The starting design was an 81-residue helical minibinder, modelled against an HTH araC/xylS-type domain-containing protein from Portibacter lacus, possibly just one domain of it. All structures and binding outcomes described here come from computation, not measurement.

Target sequence: MVNVVLNKGEIGIKTKAAAEPIDHADQLLLKIKSKMEEEKLYLNPKLKLNDLADAVELNRNMVSRLLNEEYLHGFSNFVNEMRVNEAMKLIHLRSDLSLEGIGYEAGFNSKSSFFSAFKKISGLTPAQFKKNMQTA

Starting design: EEEELESLARIMMYMLEQFAKRNGADAEEAEKMQSSFEKYFEEIKAEAKKSGNKDKNRDELFDKMIDAAFKVMREYARSRQ

Co-folded model of the target and the binder:
């Protein structure tokens, strides 16, 4: 199995190892996810790809590539999934907080970004999710 | 116990159903998402039985259930291009 040329079907695929397979990609991705969760890096609304790469001691481009293989829009979607997961837990555990307050606690820096990401990722508004948690 | 996990699983499956409708999934695609989640759910249940640590286990199980649902959604999105 050569370099996983990915067989993009481009005529005259040329290059050397246009895309090398990432050895241990699953293990590296698990390391990235674990670091995010253990240190709750996603709660920082200003988290950048470089910050995550530094935290896991991996090359920025490698982290970007790993995330883009699993997440539509890569790093952005990865972070927002973690934040939305946190928001779902807070909806369950902190009924004293408003939905807007939950968004800030989950690492979003605005109500609109929270509601948009939550709906895009889960398919539900935060209010719809809360309602289902209460009736379940 | 297992009843709480079943309730959470039903909520995740409802979420997947709404996601499928919103994204125009046909019946086969929607069924595939549900089946994929059920497979992850069975794995999560099996792991939970081995652990035995109730309170910490519950938070971790909640995380795993949500992550499994998101993983199914990502797999669908990738398959549609």
């Amino acid at each position: 199995m050569v370099n996983v040329v990915l067989n993009k079907g481009e005529i005259g695929i040329k290059t050397k190892a246009a895309a090398e397979p990432i050895d241990h990609a699953d293990q590296l991705l698990l390391k990235i996810k674990s670091k995010m969760e253990e240190e709750k890096l996603y709660l920082n609304p200003k988290l950048k790809l470089n910050d995550l790469a530094d935290a896991v001691e991996l090359n920025r481009n490698m982290v970007s590539r790993l995330l883009n293989e699993e997440y539509l829009h890569g790093f952005s979607n990865f972070v927002n999934e973690m934040r939305v997961n946190e928001a779902m837990k807070l909806i369950h555990l902190r009924s004293d907080l408003s939905l807007e307050g939950i968004g800030y606690e989950a690492g979003f820096n605005s109500k609109s970004s929270f509601f948009s990401a939550f709906k895009k990722i889960s398919g539900l508004t935060p209010a719809q999710f809360k309602k289902n948690m209460q009736t379940a | 116990e297992e009843e709480e996990l079943e309730s959470l699983a039903r909520i995740m499956m409802y979420m997947l159903e709404q996601f499928a409708k919103r994204n125009g999934a046909d019946a086969e695609e929607a069924e595939k998402m549900q089946s994929s989640f059920e497979k992850y759910f069975e794995e999560i249940k099996a792991e939970a039985k081995k652990s035995g640590n109730k309170d910490k286990n519950r938070d971790e199980l909640f995380d795993k259930m949500i992550d499994a649902a998101f993983k199914v959604m990502r797999e669908y999105a990738r398959s549609r291009q």

The binder rested on the target through its first and third helices. On helix 1, Ile11, Tyr14, Met15 and Gln18 covered a patch that included the target's Met88, Leu124 and Met133, while Arg22 lay near the target's Lys119. On helix 3, Phe62, Ile66 and Phe70 followed the target helix running from Glu81 to His92. The binder's Asp63 formed a salt bridge with the target's Lys89, and its Arg74 did so with the target's Glu70 and Glu81. Each mutant was compared with the parent sequence, meaning the best design up to that point.

I66L with R74Q gave a much worse predicted binder. In the parent, Ile66 lay against the target's Asn85 and Met88, and Arg74 bridged two glutamates. The mutant could not be placed reliably, so its contacts were unknown. Neutral glutamine cannot form salt bridges, a plausible cost, although the leucine's share could not be separated.

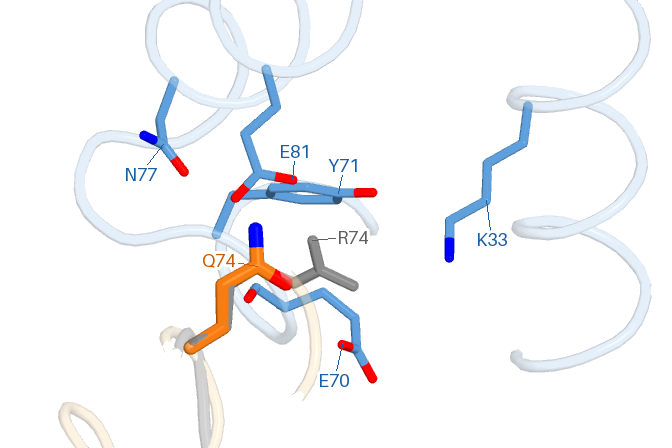
R74Q laid onto the parent's pose near the target's Lys33, Glu70 and Glu81, with the old side chain gray, the new one orange and target residues blue. These views use one predicted model apiece and draw its polar contacts as dashes; the description keeps to bonds found in a majority of the models.

Given I66T and R74K, the mutant was expected to fall short of the parent in binding. Again, no dependable pose emerged. Threonine offers the target's Met88 less nonpolar surface than isoleucine, while lysine keeps arginine's charge but lacks its broad, hydrogen-bonding guanidinium group. Either could have mattered.

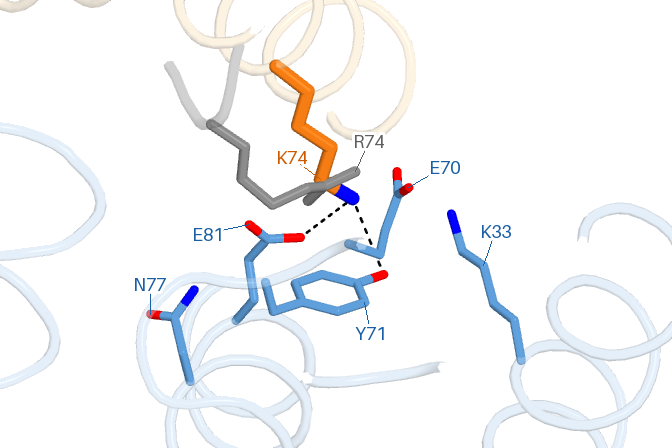
R74K beside the target's Lys33, Glu70, Tyr71 and Glu81.

In the D67S mutant, predicted recognition of the target improved. Asp67 had only grazed the target's Asn85, whereas serine donated or accepted a hydrogen bond there. Elsewhere, the binder's Met12 reached the target's Phe129, while its Arg22 and Phe62 lost contact with Lys119 and Met133, respectively. A small, neutral side chain may suit this edge better than a carboxylate that had no salt bridge to the target. D67S was carried forward.

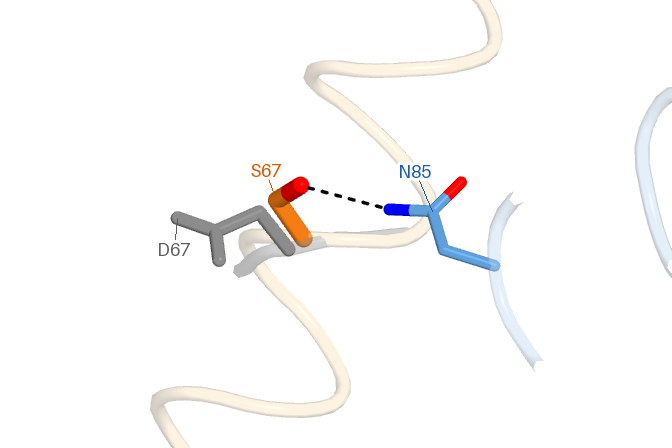
D67S next to the target's Asn85.

S7Y was flagged for a possible loss of affinity. Ser7 had touched the target's terminal Ala136. Tyrosine instead lay against Met133 and hydrogen-bonded to the backbone of Asn132, and the binder's Arg22 and Phe62 recovered their earlier contacts. These additions did not explain the decline, a reminder that a fuller interface need not be a better one. Serine stayed.

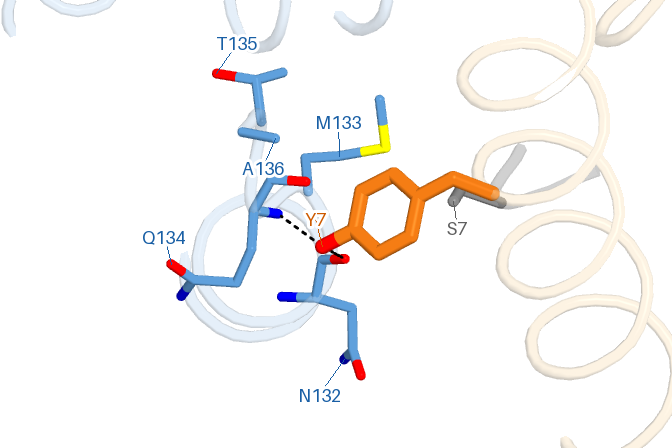
S7Y alongside the target's Asn132, Met133 and Ala136.

For R74K with R78K, computed binding was far lower. Both arginines had contacted the target's Glu70, with Arg74 also pairing with Glu81 and leaning on Tyr71. The mutant's position on the target was uncertain. Since both substitutions preserved charge, arginine's reach and shape probably counted at one or both sites.

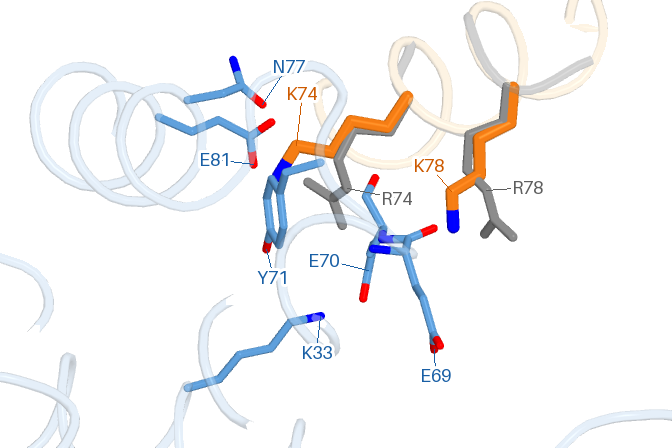
R74K and R78K laid onto the parent's pose near the target's Glu69, Glu70, Tyr71 and Glu81.

On prediction, I66M and F70M would make binding much weaker. Met66 retained the target's Asn85 and Met88. Met70 kept most of phenylalanine's neighbors, including the target's Val84, but missed Ile121. The binder's Met12 and Asp63 also lost their packing against Phe129 and Lys89, although other contacts appeared. Two flexible methionines may have defined the surface less well than the stiffer residues they replaced.

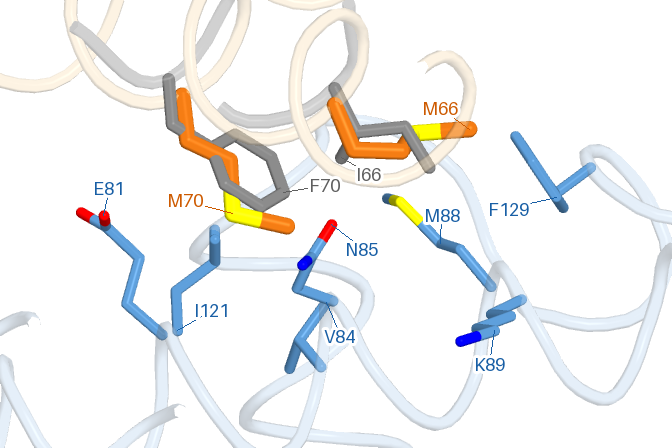
I66M and F70M facing the target's Val84, Asn85, Met88 and Ile121.

L8A with F70Y produced a far poorer predicted binder, with no trustworthy pose. Leu8 had only brushed the target's Met133, but Phe70 had sat among Val84, Met88 and Ile121. A tyrosine hydroxyl could be costly to bury in those nonpolar surroundings, and trimming Leu8 might also have loosened the binder's own packing.

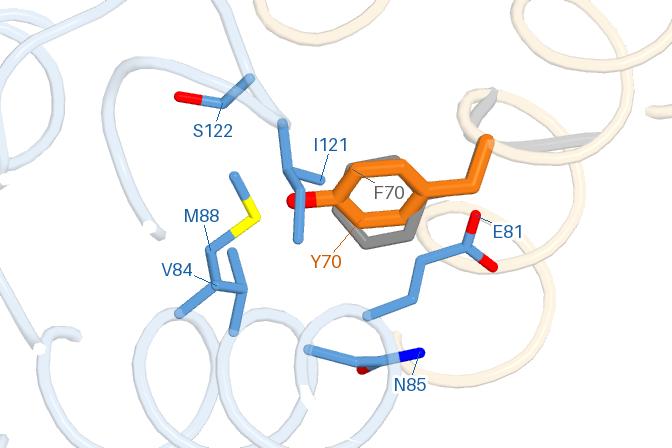
F70Y laid onto the parent's pose among the target's Val84, Asn85, Met88 and Ile121.

With R10E and F62Y, the mutant was expected to trail the parent by a wide margin. Arg10 had scarcely reached the target's Ala136, and glutamate made no lasting contact. Tyr62 preserved phenylalanine's packing against the target's His92 and added a hydrogen bond to it. The contacts gave no clear reason for the drop, and neither substitution could be blamed alone.

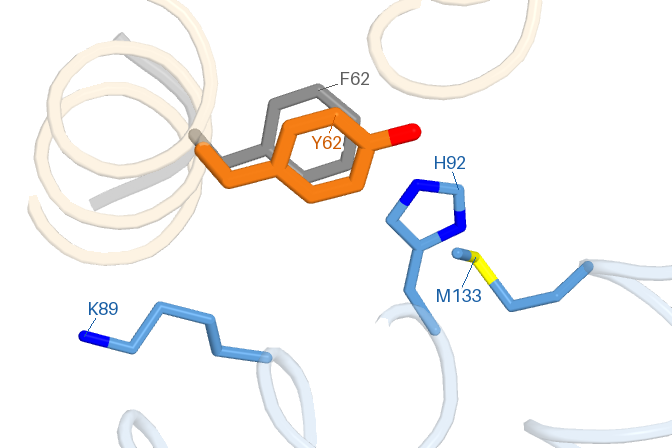
F62Y near the target's Lys89, His92 and Met133.

In the Q18E and R78E mutant, modelled recognition was much poorer than in the parent. Gln18 had rested on the target's Leu124, and Arg78 on its Glu70. No reliable complex was obtained, but the chemistry suggested two liabilities: a charge against a nonpolar leucine, and an acid facing the target's Glu69 and Glu70.

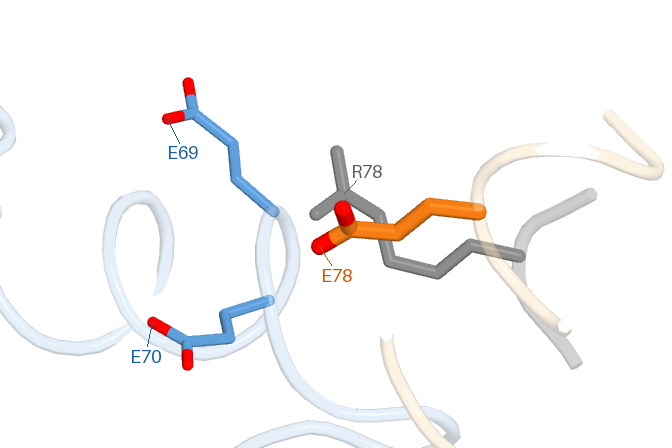
R78E opposite the target's Glu69 and Glu70.

I11L with F70L was flagged for a possible affinity gain. Leu11 kept the target's Phe129, Asn132 and Met133 while releasing Ala136. Leu70 kept Glu81 and Asn85 but gave up Val84, Met88 and Ile121. Meanwhile, the binder's Phe19 settled onto the target's Ile121 and Ser122, and Arg22 returned to Lys119. The pair may have let helix 1 seat more closely, compensating for the lost ring. Both substitutions entered the parent sequence.

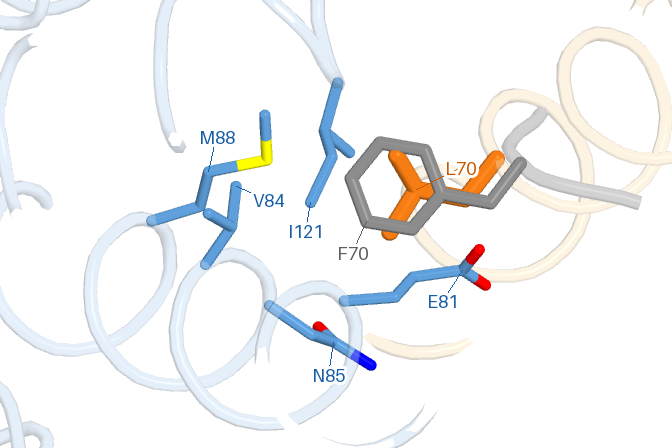
F70L with the target's Glu81, Val84, Asn85, Met88 and Ile121.

For L11V with R22Q, predicted binding was higher. The shorter Val11 held the target's Asn132 and Met133 but no longer reached Phe129. Arg22 had placed a positive charge beside the target's Lys119, whereas Gln22 hydrogen-bonded to that lysine and to the backbone of both Lys119 and Lys120. The binder's Leu8 and Phe62 also gained packing on Met133 and Lys89, respectively. Trading repulsion for hydrogen bonds was an appealing explanation, though valine may have contributed. Both were kept.

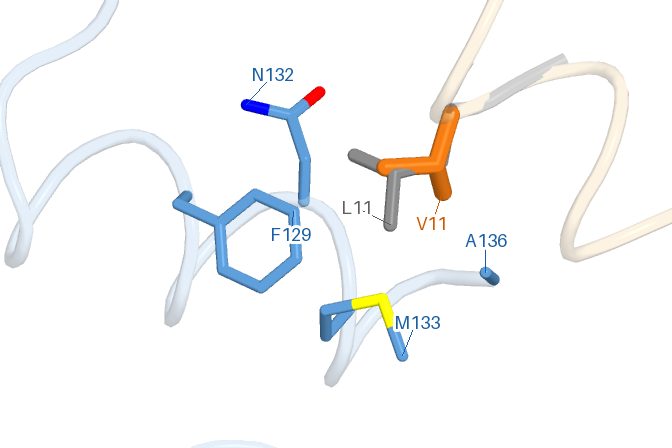
L11V beside the target's Phe129, Asn132, Met133 and Ala136.

By the calculation, S67N would leave binding about the same. In this parent, Ser67 only skimmed the target's Asn85, and asparagine restored a hydrogen bond to it. The lack of benefit suggested that the earlier D67S gain owed more to removing aspartate than to that bond. Ser67 remained.

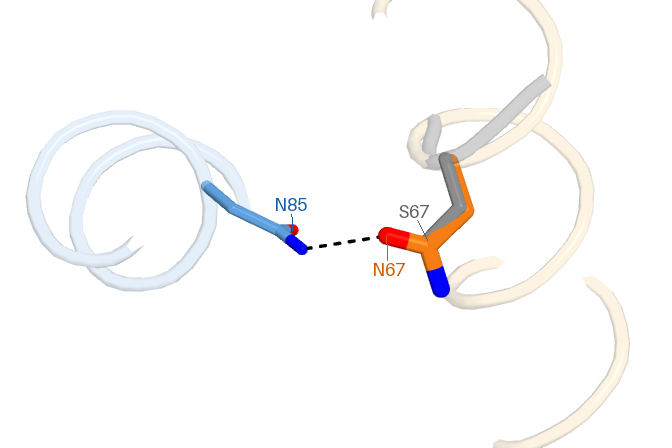
S67N next to the target's Asn85.

F19L with F62V made a considerably worse predicted binder. Phe19 had spanned the target's Ile121, Ser122 and Gly123, but leucine reached only Gly123. Phe62 had covered Lys89, His92 and Met133, but valine reached only His92. The binder's Gln22 and Arg78 also lost hydrogen bonds to the target's backbone. Shrinking both rings probably left too much surface uncovered, even though the binder's Ile66 picked up Lys89.

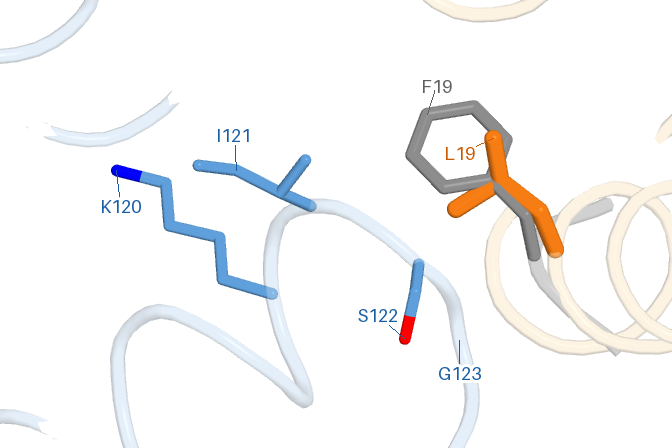
F19L over the target's Ile121, Ser122 and Gly123.

Given I66L and L70F, the mutant was expected to roughly equal the parent. Leu66 kept the target's Met88 but lost Asn85, while the restored Phe70 regained Met88 and Ile121. Elsewhere, the binder's Met12 left Phe129 and its Phe19 left Gly123, among other shifts. Gains and losses seemed to balance, and the parent was retained. Leucine's tolerance at position 66 here also made R74Q the likelier cause of the first mutant's decline.

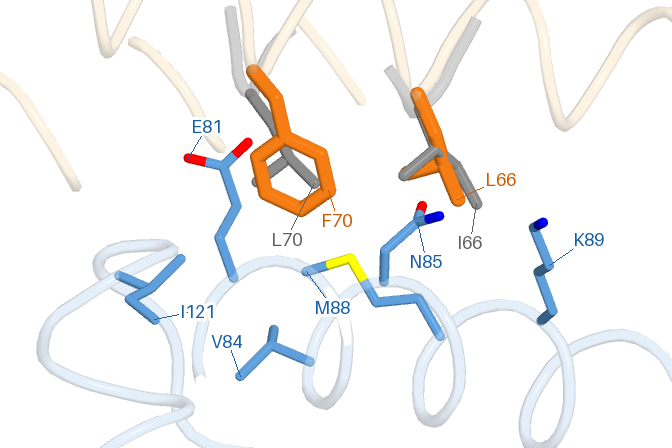
I66L and L70F facing the target's Glu81, Asn85, Met88 and Ile121.

In the F19L and I66K mutant, predicted recognition fell far below the parent's, and the pose was unresolved. Leucine again replaced the ring covering the target's Ile121 to Gly123. Lysine put a charge where Ile66 had met the target's Asn85 and Met88, close to Lys89. Lost packing, charge burial and repulsion were all possible causes.

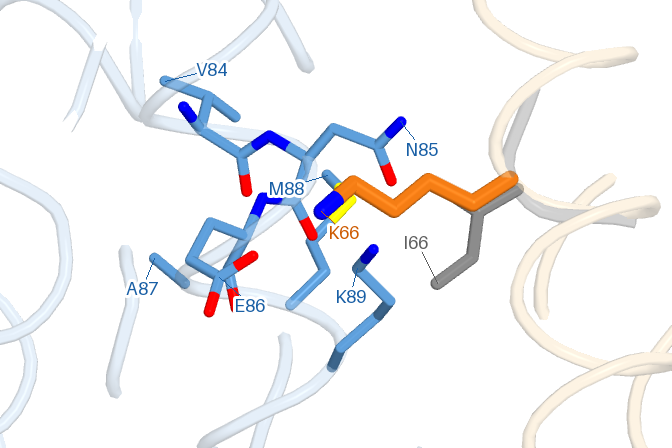
I66K laid onto the parent's pose near the target's Asn85, Met88 and Lys89.

L8Q with R74E was flagged for a large potential loss of affinity. Leu8 had packed against the target's Met133, and Arg74 still paired with its Glu70 and Glu81. The mutant had no convincing placement. Glutamine made a nonpolar contact site polar, while glutamate would be expected to repel the two acids that arginine had attracted.

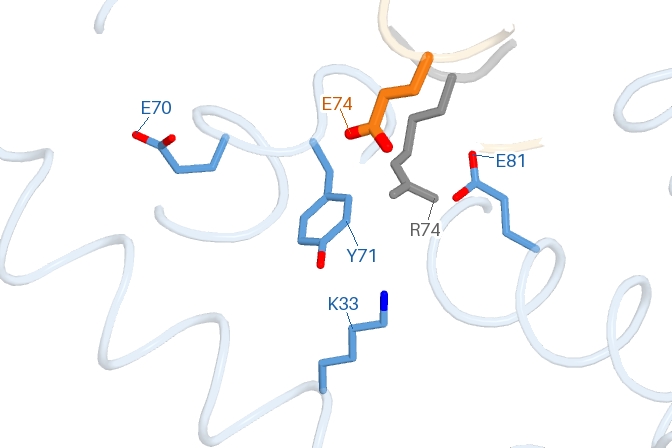
R74E among the target's Lys33, Glu70, Tyr71 and Glu81.

For R10K, computed binding was essentially steady. Neither side chain made a persistent contact with the target, so this conservative exchange presumably had little to disturb. Arg10 was retained.

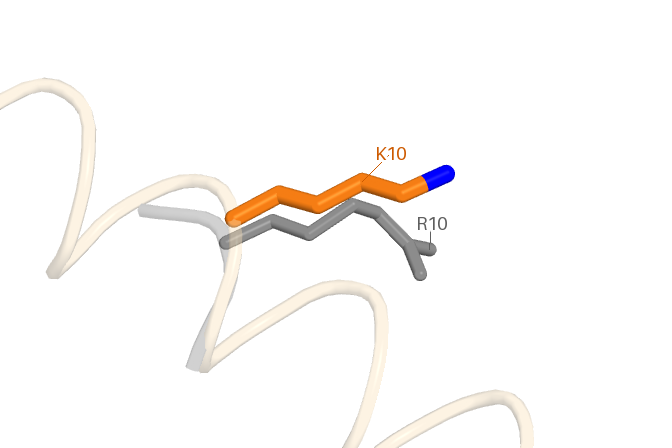
R10K, with no target residue close enough to be drawn.

The best design overall was the one reached with L11V and R22Q. It differed from the start by I11V, R22Q, D67S and F70L, had a confidently modelled interface, and was predicted to bind far better.

Final design: EEEELESLARVMMYMLEQFAKQNGADAEEAEKMQSSFEKYFEEIKAEAKKSGNKDKNRDELFDKMISAALKVMREYARSRQ

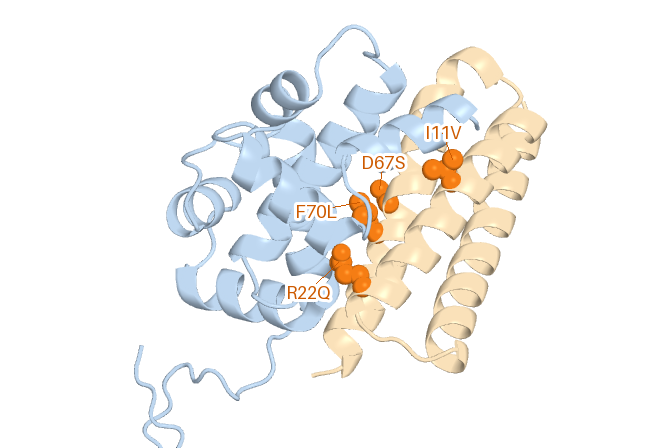
The whole final complex, with the target pale blue, the binder pale orange and the side chains that differ from the start as orange spheres.

Since most substitutions came in pairs, the preferences at single positions remained inferences. On binder helix 1, the predictions favored nonpolar Leu8, Val11, Met12 and Met15 against the target's Met88, Phe129 and Met133, with Tyr14 and Gln18 over Leu124. They favored an aromatic ring at position 19 across the target's Ile121 to Gly123, and a neutral hydrogen-bonding side chain at 22 beside its Lys119.

On binder helix 3, they favored phenylalanine at 62 against the target's His92, a branched hydrophobic residue at 66 against Met88, serine or asparagine at 67, and leucine at 70, or phenylalanine when paired with Leu66. Asp63 kept its salt bridge to the target's Lys89, and arginines at 74 and 78 were preferred for the acidic patch of Glu69, Glu70 and Glu81. The predictions argued against replacing those arginines, even with lysine, shrinking the rings at 19 and 62, putting tyrosine at 7, or introducing polar groups into the nonpolar contacts at 8, 66 and 70.